The target is a tRNA-binding protein from Flavobacteriales.

Target sequence: MLDNSLLNELDIRIGTIISVNKFPEARNPSYKLKINFGKYGILKSSAQITKLYKLENLINKQIIAVINIGSRKIANYNSECLILGAVDKESVFLLKPQEKALNGERVF

Starting antibody Fv, with the heavy and light chains each numbered sequentially: VH: QVQLQQPGSELVRPGASVKLSCKASGYPFTHYNTHWVKQRPGQGLEWIGNIDRDNGKANYNEKFKRKATLTVDTSSNTAYMELSSLTSEDSAVYFCTVFLARYWGQGTSVTVSS VL: DVVMTQTPLSLPVSLGDQASISCRSSQSLVFLEGLNFLHWYLQKPGQSPKLLIYKASDRASGVPDRFSGSGSGTDFTLKISRVEAEDLGVYFCSQVVSLPYTFGGGTKLEIK

Folding the sequences together gives this model.
Amino acid sequence: MLDNSLLNELDIRIGTIISVNKFPEARNPSYKLKINFGKYGILKSSAQITKLYKLENLINKQIIAVINIGSRKIANYNSECLILGAVDKESVFLLKPQEKALNGERVF
Amino acid sequence: QVQLQQPGSELVRPGASVKLSCKASGYPFTHYNTHWVKQRPGQGLEWIGNIDRDNGKANYNEKFKRKATLTVDTSSNTAYMELSSLTSEDSAVYFCTVFLARYWGQGTSVTVSS
Amino acid sequence: DVVMTQTPLSLPVSLGDQASISCRSSQSLVFLEGLNFLHWYLQKPGQSPKLLIYKASDRASGVPDRFSGSGSGTDFTLKISRVEAEDLGVYFCSQVVSLPYTFGGGTKLEIK
């Protein structure tokens, strides 16, 4: 690792999942998400989190995401942020604040 | 979509100081640190420093630590760079850039007249 | 500091030729999920650098598809499949992984 200067340039925020839909067009099993980041807006994302998380149990859950690295088109969906998670082989474990935080709070 | 406005030129005397502005629009200013880059005629690009969008802490290239001072005014979405004790070697175009150097201002041409 | 070595320094071409420019970094530019924070710019006289390629291979908005970027880690290439007159100028690569940001020395794409 060169140093942590790039980490400081990333805009990492707390958001709340407000919409989850199936994403059958994706090559890997995924959900399509909309996430409320407060004053920073509602951003779309796709995430390969179907193994551990049922769709209905994700609404209103907090997550951590990078929101300033640009959009990425996945199939027909424009993913606007990168949801952070721990990866253990085929499983993705979502990260959240230990205590409920305001949408849009900076993580650094 | 992101716009960075810089004045086109500044004519200054040797020994004086100049304060250059970089006004942002089309993005939330608090999303990105502002970076400054120097280019002398016929030469490459040199990174001067950056300033944290929230706390105003700056990092400087060692070459410019005694030359440049970076500040931000979040209420006006404007970043500033002050250059002090100007010499002919400071005559250059100075760019601001944000979003991991994806968006650049048009640059301010600083001319230090002897 | 991350040293960016760009070759060639001058690249004479005829219009319609393919052009290839190399950029090497002294350290890996990979960060987060395999992202390579290496950008390519074209700069014409009196203008700011214009982004062509970001993250090694993604074309910026409005950039023709004759421009392509490739590579990862420490070795990167910009290719222009059919050089046009509007492509002439100086090309720079840049790393934005660590501070200070550093730039290649430039490649002048010129007729001959």

Every structure and binding outcome here is computed rather than measured.

Q: Does heavy R53W with light L99M tend to improve or spoil binding?

A: It is predicted to spoil it, so the starting design remains the reference, meaning the best design so far. The swaps put an aromatic ring in place of a charge in CDR-H2 and a more flexible side chain in CDR-L3. Neither design settles reliably on the target, so contacts cannot explain the drop.

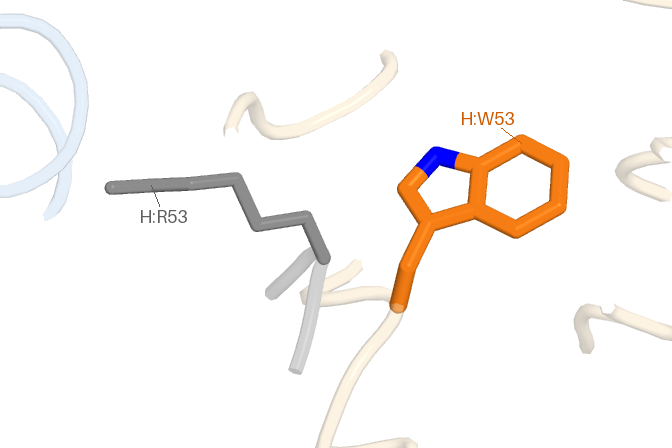
Heavy R53W with the old binder laid onto the new pose, the old side chain gray and the new orange; target residues, blue in these close-ups, are too distant to be drawn. Each close-up shows one of several predicted models, with close polar atoms joined by dashes; the text follows the consensus of the predictions, so the two can differ.

Q: Gain, loss or no change from heavy L100E with light V97I?

A: A predicted loss, and both swaps are dropped. CDR-H3 trades a hydrophobic side chain for an acid, while CDR-L3 grows by a carbon. The binder's placement is still too uncertain to say why this hurts.

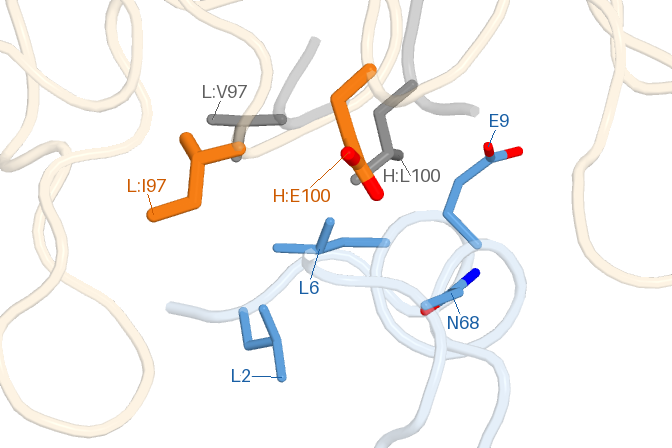
Light V97I and heavy L100E, with target L2, L6, E9 and N68.

Q: I need a binder at least as good as the reference. Does heavy T30F with light E33D clear that bar?

A: Yes, it roughly matches it in the prediction, but the reference stays. Adding a ring to CDR-H1 and shortening an acid in CDR-L1 leaves the binding mode unresolved.

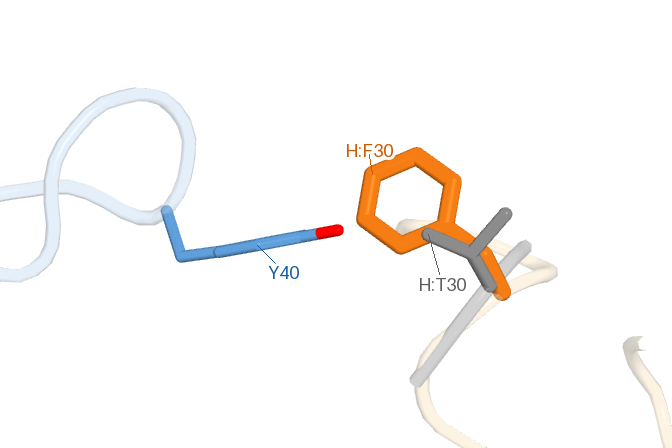
Heavy T30F, with target Y40.

Q: Could you tell me whether light F31W with light Y54H tends to help or harm binding?

A: It is predicted to help greatly, and this becomes the reference. A well-defined complex now appears. In CDR-L1, light W31 rests against target L2, L6 and L10, a hydrophobic patch that plausibly suits tryptophan's broad ring. Light H54, in the framework, lies against target G70 and S71 and hydrogen-bonds to the S71 backbone. The swaps arrive together, so neither can claim the gain alone.

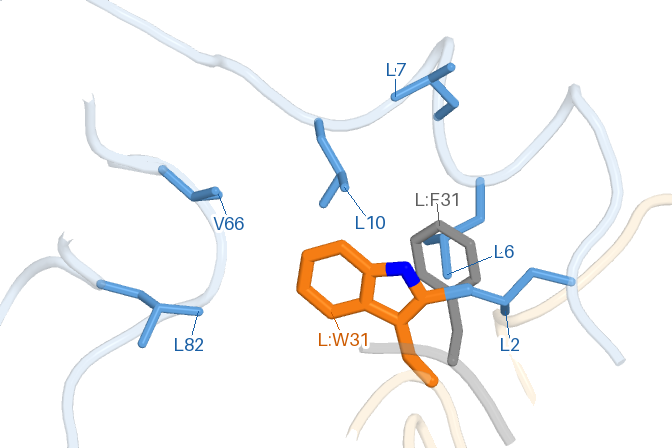
Light F31W, with target L2, L6, L7, L10, V66 and L82.

Q: Gain, loss or no change from light L35I with light S98I?

A: A large predicted loss, so neither is kept. In the reference, light L35 in CDR-L1 only grazes target R72 and L82, and light S98 in CDR-L3 grazes target D3 and S5. With the isoleucines, the complex is no longer reliably modelled. Such faint contacts explain little, though branching next to the backbone may disturb the loops.

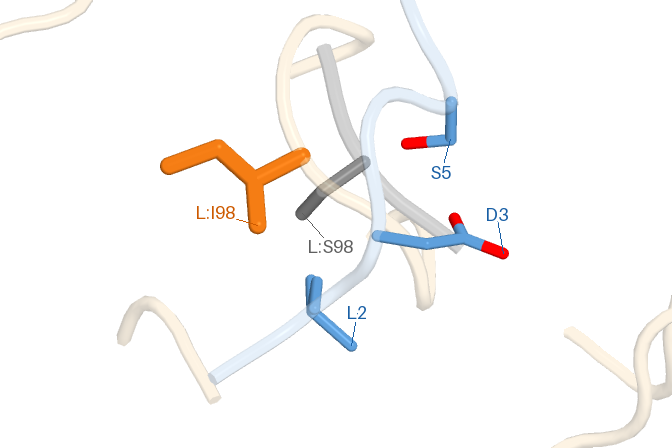
Light S98I, with target L2, D3 and S5.

Q: Does heavy F99N with light V97L at least equal the reference?

A: Yes, it is predicted to surpass it, and both swaps carry forward. Heavy 99 in CDR-H3 turns from aromatic to small and polar, but still only brushes target N68. Light 97 gives up its contact with target L2 for a glancing one with S5 and L6. The binder shifts, and heavy H31, Y32 and N33 lose hydrogen bonds to target Y40, D11 and N8, respectively. These contacts do not account for the gain.

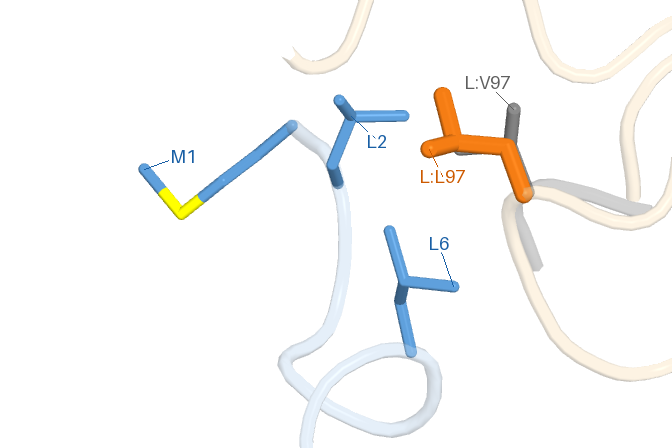
Light V97L, with target M1, L2 and L6.

Q: Does light H54N with light V96W tend to improve or spoil binding?

A: It is predicted to spoil it badly, and the reference stands. Light H54 had lain along target G70 and S71 with a backbone hydrogen bond, while light V96 in CDR-L3 just reached target L6. The variant has no dependable placement. Losing the histidine ring could be responsible, as could forcing tryptophan into a valine's space.

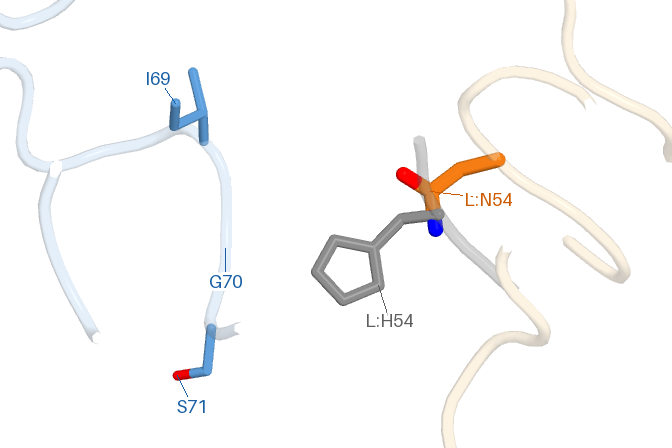
Light H54N, with target I69, G70 and S71.

Q: Gain, loss or no change from heavy H31R with light S57E?

A: A predicted gain, giving a new reference. Heavy H31 in CDR-H1 only skimmed target Y40, whereas arginine lies against Y40 and D11 and forms a salt bridge with D11. Light S57 in CDR-L2 had no lasting contact, whereas glutamate reaches target R72 and forms a salt bridge too.

Heavy N33, D52 and R53 also gain hydrogen bonds to target N8, while heavy L100 and R102 ease away from the target's I69 loop. Matching opposite charges is a likely reason for the gain, though each swap's share is unknown.

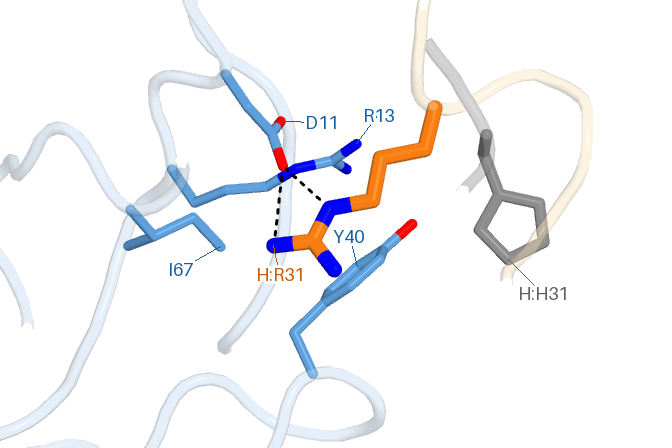
Heavy H31R, with target D11, R13, Y40 and I67.

Q: Does light H54Y with light E57S clear the bar set by the reference?

A: No, it is predicted to fall far short and is discarded. Both swaps restore starting residues. Light Y54 still sits against target G70, as histidine did, but light S57 cannot pair with target R72, and neighboring light D58 loses its close packing there. Heavy P28 and T30 gain contacts with target Y40, and T30 with R13, without rescuing the design. The lost salt bridge is the visible suspect, though tyrosine may contribute.

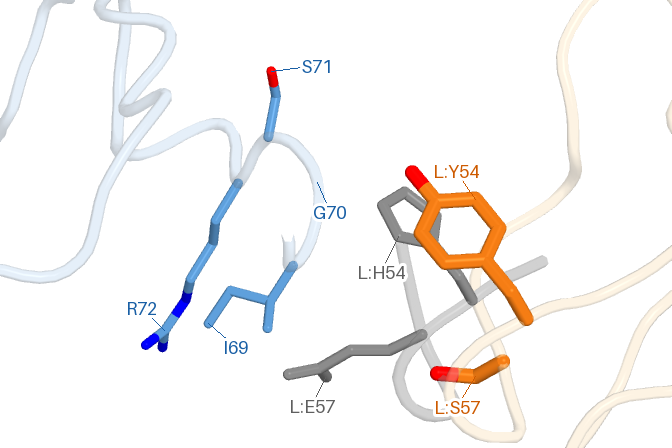
Light H54Y and light E57S, with target I69, G70, S71 and R72.

Q: Does heavy L100M with light V96T tend to help or harm binding?

A: It is predicted to harm it severely, so the reference holds. Heavy M100 keeps leucine's contact with target E9 and adds L10, and light T96 grazes target L6 as valine did. Heavy R31 and R102 gain hydrogen bonds to the target backbone at I67 and I69. However, light H54 and E57 lose their packing against target G70 and R72. Loosening that side of the interface may outweigh the additions.

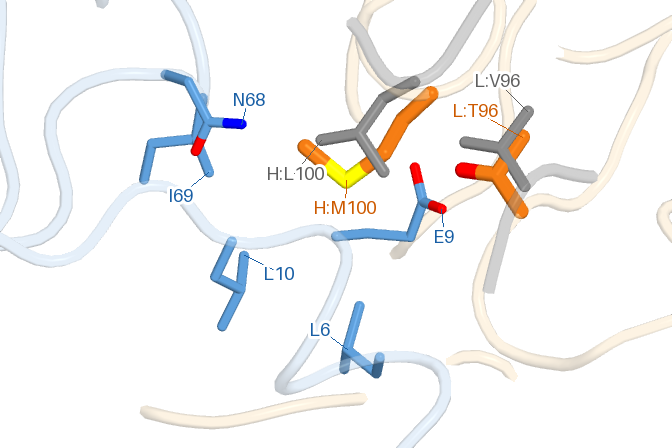
Heavy L100M and light V96T, with target L6, E9, L10, N68 and I69.

Q: Gain, loss or no change from heavy R31E with light L99I?

A: A predicted loss, and neither swap stays. Reversing the charge at heavy 31 removes the salt bridge to target D11, leaving only faint contact with D11, R13 and Y40. Light 99 moves from brushing target N4 to resting against S5. An acid facing an acid is the likelier problem, although light 99 also changed in the unsuccessful first step.

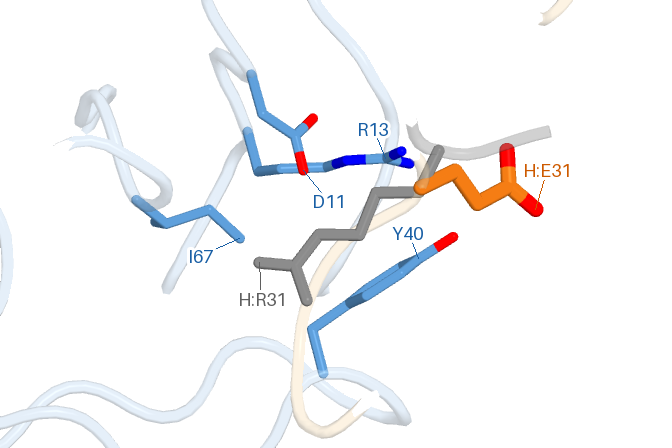
Heavy R31E, with target D11, R13, Y40 and I67.

Q: I need to match the reference or beat it. Does heavy D54E with heavy R102Y manage that?

A: Yes, it is predicted to match it, without replacing it. The longer acid in CDR-H2 keeps the salt bridge to target R106. In CDR-H3, heavy Y102 trades arginine's hydrogen bond to the target N68 backbone for one to the I69 backbone, and lies against I69 and G70. Heavy N99 picks up the N68 backbone, so the exchanges may simply balance.

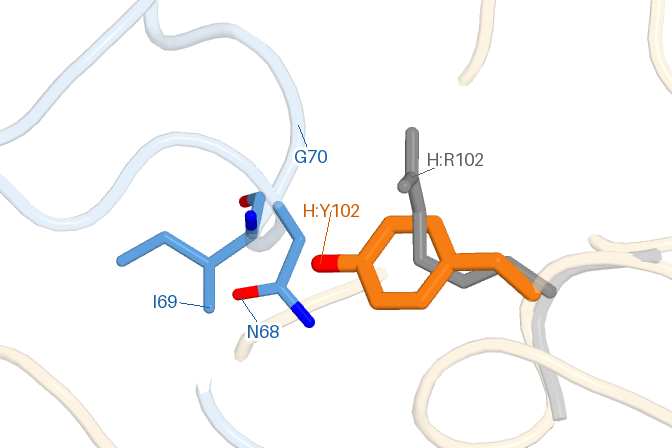
Heavy R102Y, with target N68, I69 and G70.

Q: Does heavy R53I with heavy A101L tend to improve or spoil binding?

A: In the prediction it seems to do neither, and the reference stays. Heavy R53 hydrogen-bonded to the target N8 backbone but sat near the like charge of target R106. Isoleucine removes both effects, which may cancel, and nearby hydrogen bonds rearrange. Heavy 101 in CDR-H3 makes no lasting contact as either alanine or leucine.

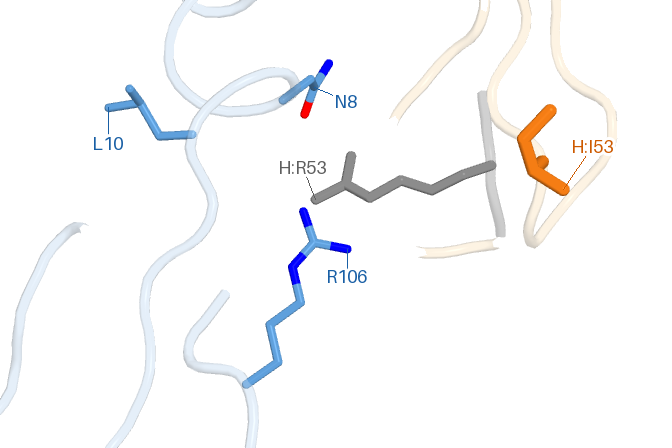
Heavy R53I, with target N8, L10 and R106.

Q: Gain, loss or no change from heavy F29I with heavy R102M?

A: Essentially no predicted change, so neither is adopted. Heavy 29 in CDR-H1 stays out of the interface. Heavy M102 exchanges the hydrogen bond to the target N68 backbone for hydrophobic contact with I69. Heavy L100 also meets target I69 and light L97 meets L6, while heavy N50 loses its hydrogen bond to E9. Added packing may offset the lost polar contacts.

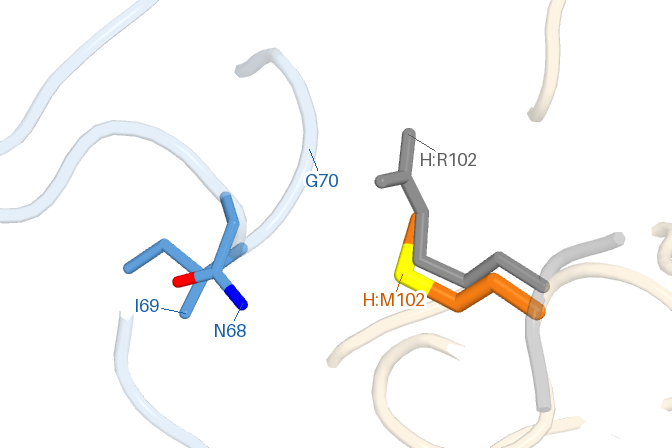
Heavy R102M, with target N68, I69 and G70.

Q: Is heavy P28G with heavy D54E at least as good as the reference?

A: Yes, it is predicted to be about level, and the reference is retained. Glycine in CDR-H1 gives up only proline's slight touch on target Y40. Heavy E54 again preserves the salt bridge to target R106, suggesting that either acid serves, and heavy N33 adds a hydrogen bond to the target N8 backbone.

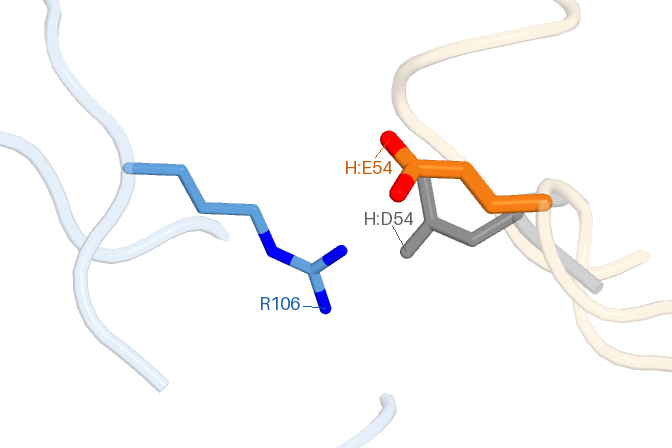
Heavy D54E, with target R106.

The best design overall comes from step eight. It carries heavy H31R and F99N with light F31W, Y54H, S57E and V97L, and is predicted to bind far better than the start, with a confidently modelled interface.

Its sequence: VH: QVQLQQPGSELVRPGASVKLSCKASGYPFTRYNTHWVKQRPGQGLEWIGNIDRDNGKANYNEKFKRKATLTVDTSSNTAYMELSSLTSEDSAVYFCTVNLARYWGQGTSVTVSS VL: DVVMTQTPLSLPVSLGDQASISCRSSQSLVWLEGLNFLHWYLQKPGQSPKLLIHKAEDRASGVPDRFSGSGSGTDFTLKISRVEAEDLGVYFCSQVLSLPYTFGGGTKLEIK

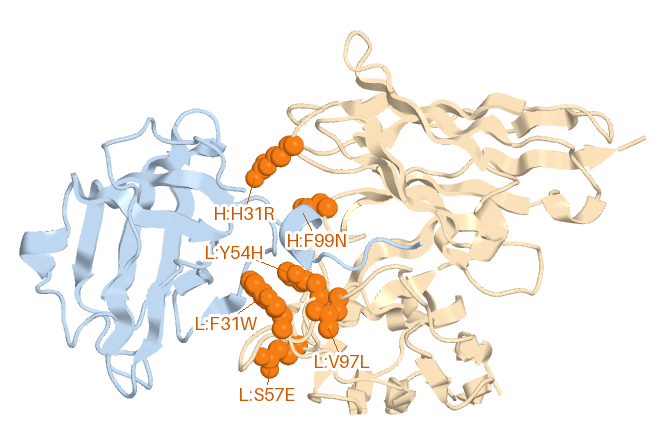
The whole final complex, with the target pale blue, the binder pale orange and side chains that differ from the start as orange spheres.

So what does this target want? The predictions favor hydrophobic cover in one region, supported by matched charges. Tryptophan at light 31 covers target L6, L10 and L82, and light F37 meets L6 and I69. Arginine at heavy 31 pairs with target D11, acids at light 57 and 58 pair with R72 on its strand, and either acid at heavy 54 pairs with R106.

Polar side chains complete the modelled fit. Heavy N33, H35, N50 and D52 hydrogen-bond to the target's helical N8 and E9. Along the target loop from N68 to G70 lie heavy N99 and R102 and light K55 and H54, with histidine the favored residue at light 54. Heavy 102 appears tolerant, accepting arginine, tyrosine or methionine.

The predictions argue against an acid facing target D11 and against loosening the hold on G70 and R72. They also counsel caution at light 35, 96, 98 and 99 and heavy 100, where every swap tried belongs to a losing pair, although none is tested alone.